# Minibinder variants against a bacterial antibiotic biosynthesis monooxygenase

The target is a bacterial antibiotic biosynthesis monooxygenase.

Target sequence: MDFQDFLRHQFAHVVIGEFKPGKFETAKKLYEEAVLTYKEGFKGAYLLQEPGTDKGISVIFWENVEDMTANHSEAYQHILQQMMPLFAQPPQTTVYELVCEIQPASTED

Starting binder: GAIAALEKYLREAAVEHADTVAEIRRLKAAGRPRDKDRIYTLEVLAFRYQGEYESHLRVLEDRRRRSQ

Modelled complex:
Amino acid sequence: MDFQDFLRHQFAHVVIGEFKPGKFETAKKLYEEAVLTYKEGFKGAYLLQEPGTDKGISVIFWENVEDMTANHSEAYQHILQQMMPLFAQPPQTTVYELVCEIQPASTED
Amino acid sequence: GAIAALEKYLREAAVEHADTVAEIRRLKAAGRPRDKDRIYTLEVLAFRYQGEYESHLRVLEDRRRRSQ
Repeated sequence: MDFQDFLRHQFAHVVIGEFKPGKFETAKKLYEEAVLTYKEGFKGAYLLQEPGTDKGISVIFWENVEDMTANHSEAYQHILQQMMPLFAQPPQTTVYELVCEIQPASTED
Repeated sequence: GAIAALEKYLREAAVEHADTVAEIRRLKAAGRPRDKDRIYTLEVLAFRYQGEYESHLRVLEDRRRRSQ
């Protein structure tokens, strides 16, 4: 058995962007709603905000890259269309492979 | 396998991108002021689809290199 077979091959869907002035809270609520639609392959979501600004970073972890499109439900699409006009300019979207994950020992369970 | 799944995804993503661009062109040709916000939304979506396509293509190319 190849040692590589035991490594996690999760992927991260990363969005880096800025919302129109004062729109971060609205976008955050839509983000939370969108995450609630995810089912198969969803491994966790993080929305970061640069304090005092409308700049943010979204990191969503997926078990496989194809799971991202598999979670494009009608509800998801409706929420996405509400969120897109809140951006001040088109955000940068990039997929990353999770190549190293380090956790505190006490969080094993 | 993973390569075949990525190839399928990329084909489907290209169709979504093309459909989005076609809708933008249709709305712009109609020239209705009420479509301005819809056009912006679709332009942001088209940009997102292109970024996703380019990123997944890099993953596919990486997987192909590892399989040689």

All structures here are computed, and every verdict on binding is a prediction from the modelled interface, not a measurement.

## V44L

V44L ranks worse than the starting binder, which remains the parent sequence. V44, on binder helix 2, sits against target M84 and P90. The leucine variant cannot be placed reliably, so its contacts are unknown, but the longer side chain may fit this spot poorly.

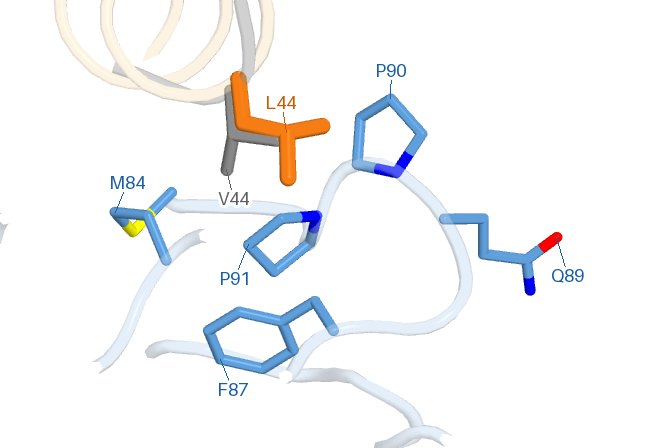
V44L near target M84, F87 and P90, with the old side chain in gray, the new one in orange and target residues in blue. Here and below, any dashes link polar atoms that lie close in one sampled model; a bond that most other predictions lack is treated as absent in the text.

## V59F

V59F is predicted to be strongly deleterious. The helix 2 valine rests on target F11. Phenylalanine could in principle pair with that ring, but the model finds no convincing binding mode, perhaps for lack of room.

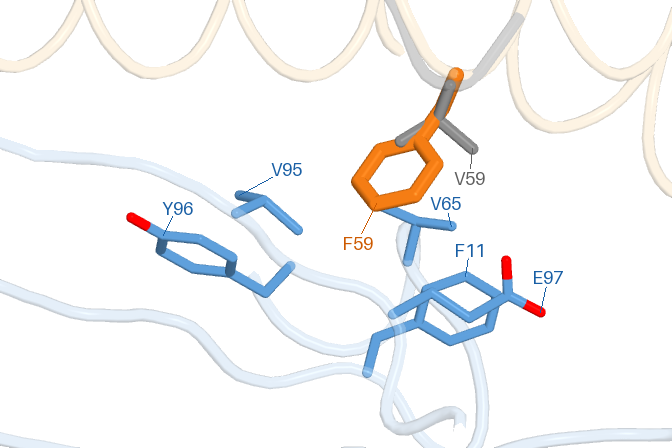
V59F beside target F11, V65 and V95.

## R63V

With R63V the modelled interface improves greatly, and this variant becomes the parent sequence. The helix 2 arginine only grazes target F11, and valine has no consistent partner. Elsewhere, the binder's A2 backbone gains a hydrogen bond to target E66, and binder Y9 and Y40 meet target H72 and K20, respectively. Binder S55 loses its hydrogen bond to the target V95 backbone. Removing a long, charged side chain from beside an aromatic ring may let the whole binder settle better.

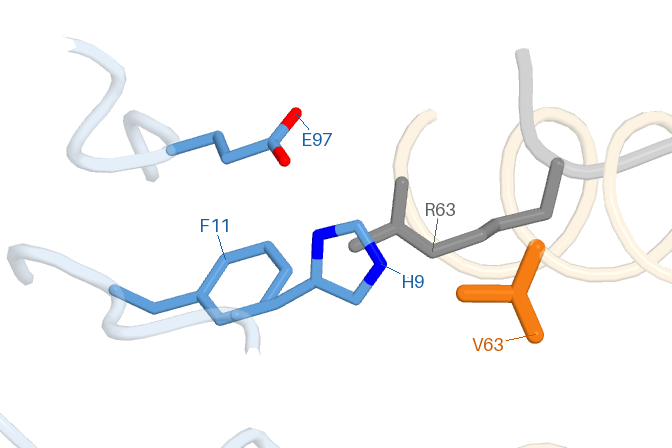
R63V with target H9, F11 and E97.

## A5Y + E52K

Predicted binding is sharply reduced by A5Y + E52K. In the parent sequence, A5 on helix 1 lies against target E66, while E52 on helix 2 contacts target H13 and hydrogen-bonds to it. The variant has no dependable placement. Either the added bulk or the charge reversal could be responsible.

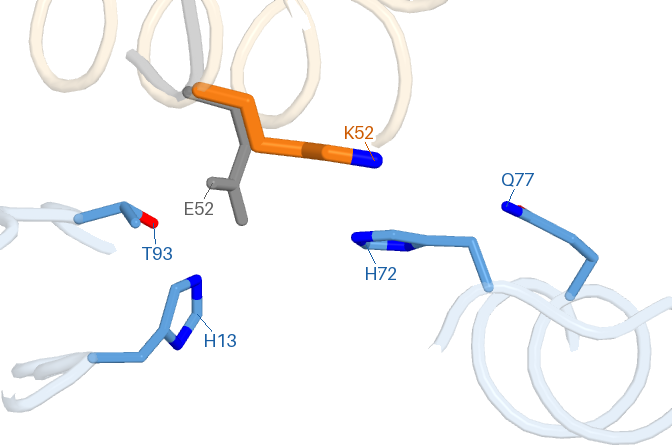
E52K near target H13 and T93, with the variant laid onto the earlier design's pose.

## E16L + F47S

E16L + F47S is predicted to be beneficial, and both mutations are carried forward. Position 16, on helix 1, makes no persistent target contact with either side chain. On helix 2, F47 touches target P90 and Q92, whereas serine keeps only P90. Binder V44 also picks up target F87. The large ring appears dispensable, but the gain cannot be assigned to either mutation alone.

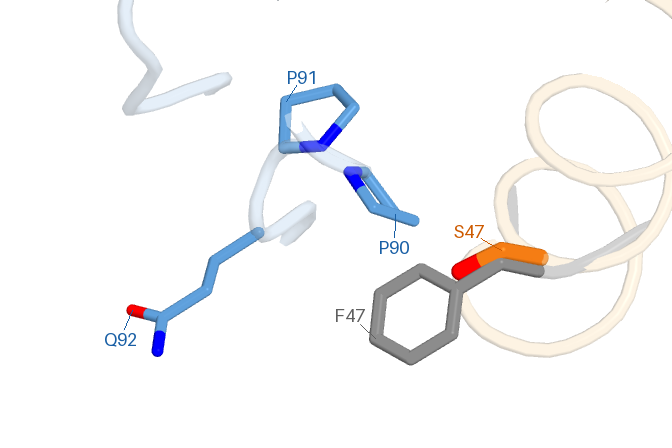
F47S beside target P90, P91 and Q92.

## T41L + H56V

The modelled interface deteriorates markedly with T41L + H56V. Both lie on helix 2. Leucine keeps threonine's contact with target P85 and adds Q81, while valine settles on target V95, where histidine only brushes M68, T69 and V95. Further contacts form, but those of binder A2, Y40 and V44 with target E66, K20 and F87, respectively, disappear. The new packing may come at the expense of the overall fit.

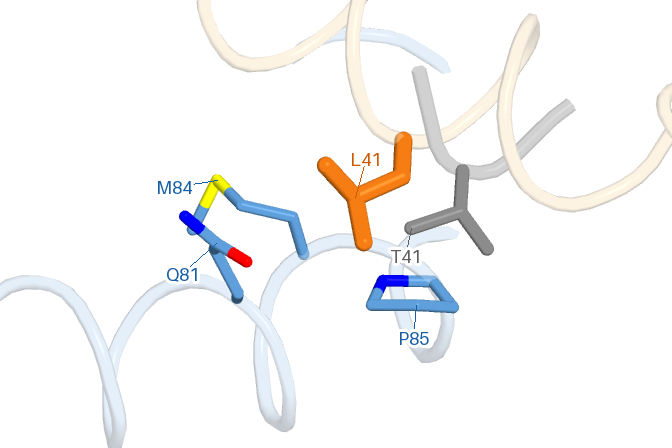
T41L with target Q81, M84 and P85.

## S47R

S47R leaves predicted binding essentially unchanged, so serine stays. Both side chains touch only target P90. Arginine finds no partner for its charge, which suggests a tolerant position at the edge of the interface.

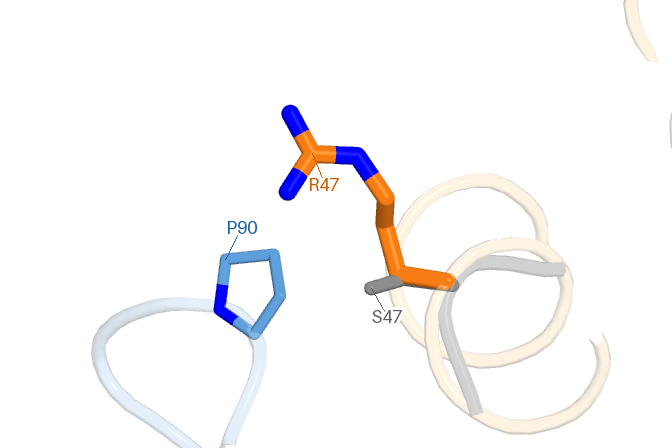
S47R next to target P90.

## A2K + S55A

A2K + S55A is predicted to be neutral and is not kept. On helix 1, A2 offers a backbone hydrogen bond to target E66. Lysine instead forms a salt bridge with E66 and lies along target L7, V65 and E66. On helix 2, alanine preserves serine's contacts with target T94 and V95. Binder E12 also gains a hydrogen bond to target H72, yet these additions bring no net advantage.

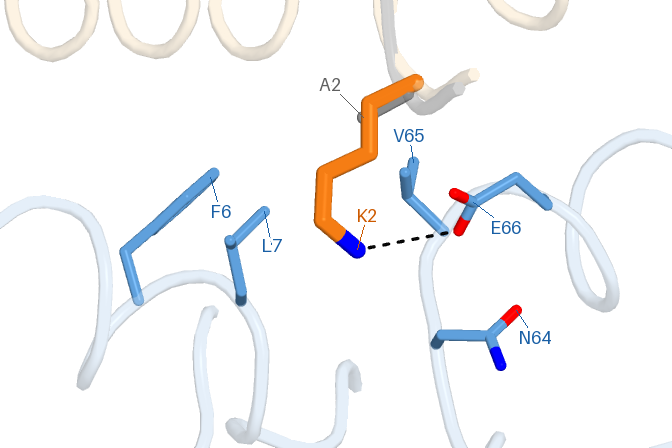
A2K among target L7, V65 and E66.

## A5L

The A5L variant is predicted to bind much worse. Leucine touches target E66 just as alanine does. Binder A2 and L45 gain packing against target E66 and Q81, respectively, while binder Y40 loses target P85. The contacts do not explain so large a drop, although extra bulk here might shift helix 1.

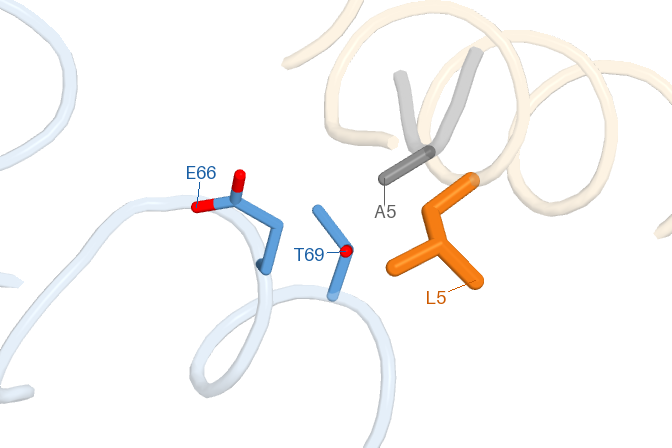
A5L with target E66 and T69.

## R66Y

R66Y ranks far below the parent sequence. Near the end of helix 2, R66 forms a salt bridge with target E97, which tyrosine cannot replace. The variant has no well-defined binding mode, consistent with that charge pair helping to anchor the helix.

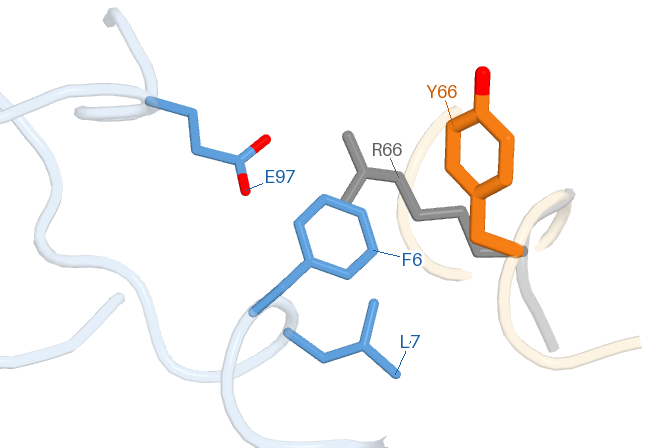
R66Y near target F6, L7 and E97, with the variant superimposed on the earlier design's pose.

## Y40R

Y40R is predicted to be deleterious. The helix 2 tyrosine lies against target K20 and P85 and hydrogen-bonds to the backbone of the target loop at F87, A88 and Q89. Arginine retains only the A88 bond, and binder V44 and S55 lose target F87 and V95, respectively. A rigid ring with a polar tip seems to suit this loop better than a flexible, charged chain.

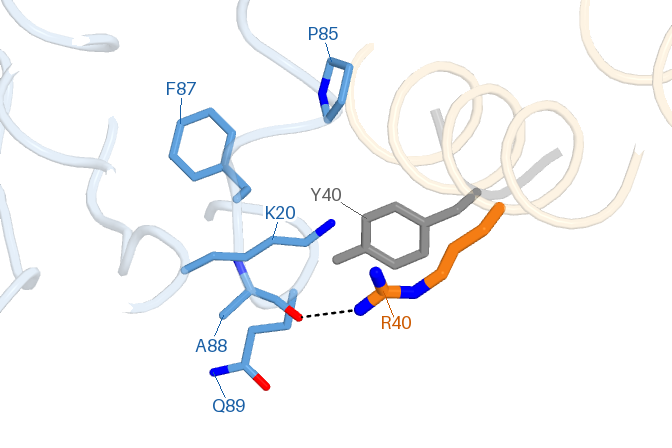
Y40R with target K20, P85, F87, A88 and Q89.

## L45N + S55V

With L45N + S55V, predicted binding is greatly reduced. On helix 2, L45 covers target L80 and M84, but asparagine reaches only M84. Valine keeps the contacts of S55 with target T94 and V95. Binder Y40 and V44 lose target P85 and F87, and binder R48 loses its hydrogen bond to target Y76. A polar amide on a hydrophobic patch is a plausible cause, as is crowding at position 55.

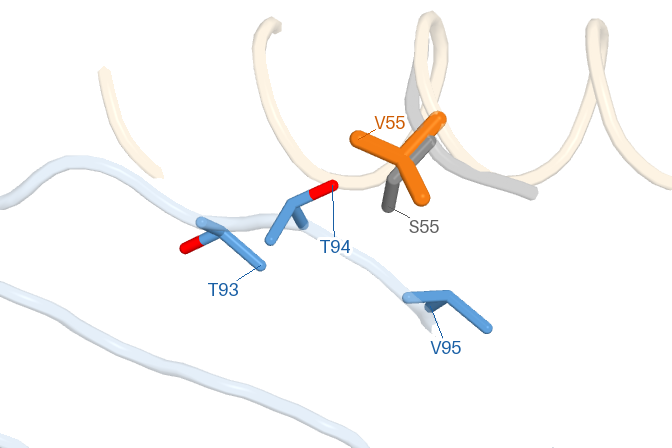
S55V against target T93, T94 and V95.

## Y9H

Y9H ranks about level with the parent sequence, which keeps its tyrosine. Either ring on helix 1 rests against target T69 and H72, so the tyrosine hydroxyl appears unnecessary.

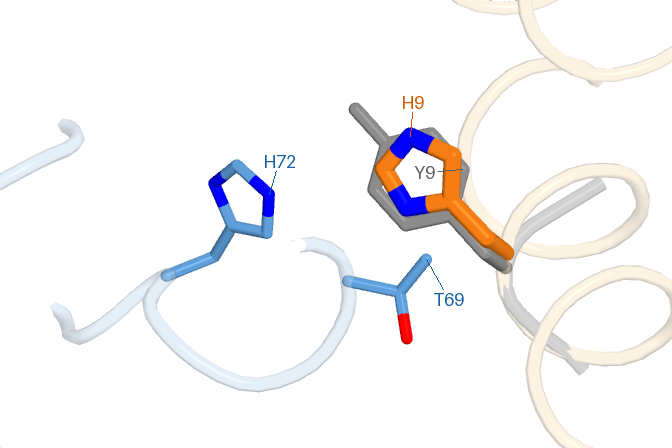
Y9H facing target T69 and H72.

## Y9T + E52L

Y9T + E52L is predicted to be highly deleterious, and the binder cannot be positioned with confidence. The mutations remove both the ring that meets target T69 and H72 and the carboxylate that hydrogen-bonds to target H13. As with E52K, a second mutation obscures the cost of losing the glutamate.

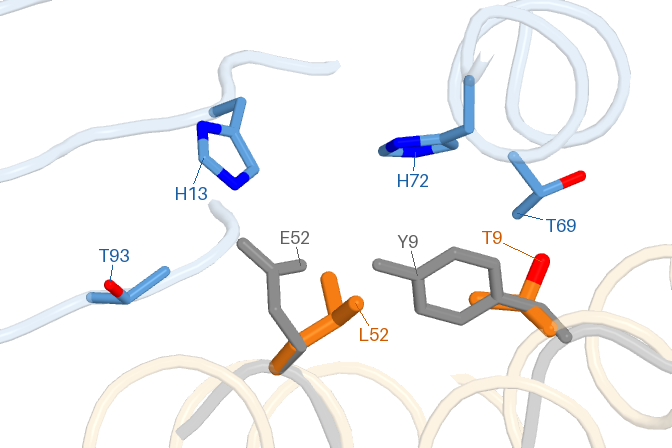
E52L and Y9T near target H13, T69, H72 and T93, with the variant laid onto the earlier design's pose.

## Y9L + S55L

The Y9L + S55L variant ranks much worse and yields no trustworthy complex. One leucine replaces the ring facing target T69 and H72, and the other replaces a small residue against target T94 and V95. Position 55 carries alanine in a neutral variant and valine or leucine in very poor ones. That suggests limited room, though none of these mutations is tested alone.

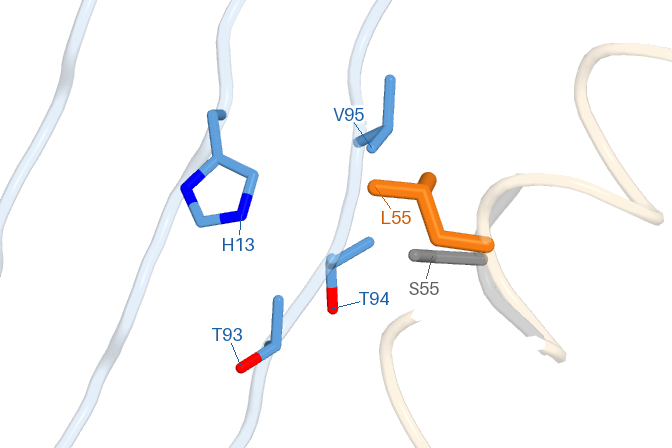
S55L near target H13, T94 and V95, with the variant overlaid on the earlier design's pose.

## V44I + V59I

V44I + V59I is predicted to bind worse. Binder I44 keeps target M84 and P90 but exchanges F87 for Q89. Binder I59 adds target F6 to valine's contact with V95. Together with V44L and V59F, this suggests that both sites prefer valine's compact shape, even when a larger residue reaches more of the target.

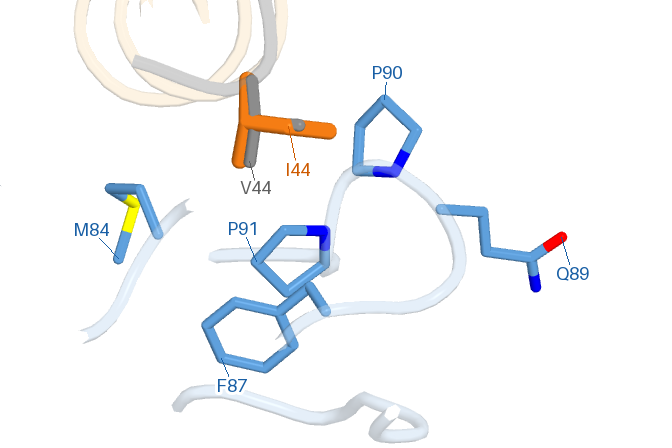
V44I among target M84, F87, Q89 and P90.

## R48V + G51Q

The modelled interface improves with R48V + G51Q, and both helix 2 mutations are kept. R48 hydrogen-bonds to target Y76 and lies on L80 and M84, whereas valine contacts target P91. G51 scarcely reaches target T93, but glutamine hydrogen-bonds to the backbone of both P91 and T93.

Binder E52 gains a hydrogen bond to target T93, binder S55 recovers its bond to the target V95 backbone, and binder H56 meets V95, although binder V44 loses target F87. The pair probably seats helix 2 more snugly along the target strand, but their separate contributions are unknown.

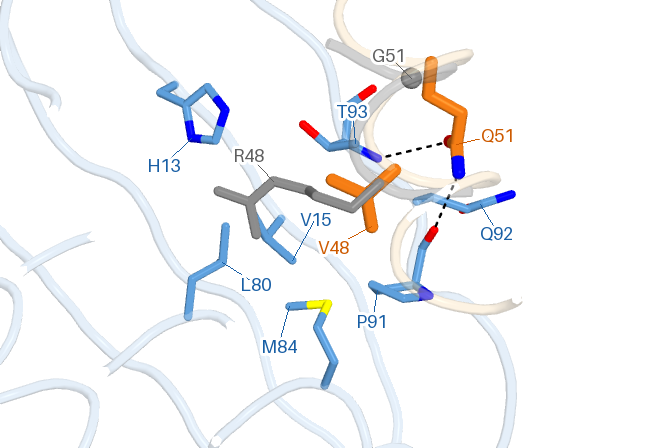
R48V and G51Q with target L80, M84, P91 and T93.

## What the predictions favor

The best design carries E16L + F47S + R48V + G51Q + R63V. It ranks far better than the start, and its interface is modelled with confidence.

Final binder: GAIAALEKYLREAAVLHADTVAEIRRLKAAGRPRDKDRIYTLEVLASVYQQEYESHLRVLEDVRRRSQ

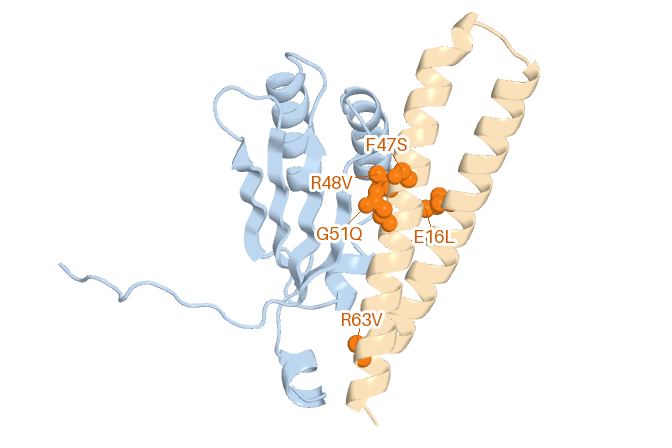
The final complex, with the target in pale blue, the binder in pale orange and side chains that differ from the start as orange spheres.

Helix 2 carries most of the interface. At one end, the predictions favor tyrosine at binder position 40 for the target's F87 to Q89 loop, valine at 44 against target M84 and P90, and leucine at 45 over target L80 and M84. In the middle, they favor valine at 48 paired with glutamine at 51, glutamate at 52 for target H13 and T93, and a small residue at 55. Support for 45, 48, 51, 52 and 55 comes only from paired mutations.

At the other end, the models prefer valines at 59 and 63, which in the final complex both touch target F6, and arginine at 66 to pair with target E97. On helix 1, they favor alanine at 5 and a ring, tyrosine or histidine, at 9. Position 47 accepts serine or arginine.

The predictions argue against enlarging binder positions 5, 44 or 59, and probably 55, against combining T41L with H56V, and against giving up the polar interactions of binder Y40, R66 and probably E52.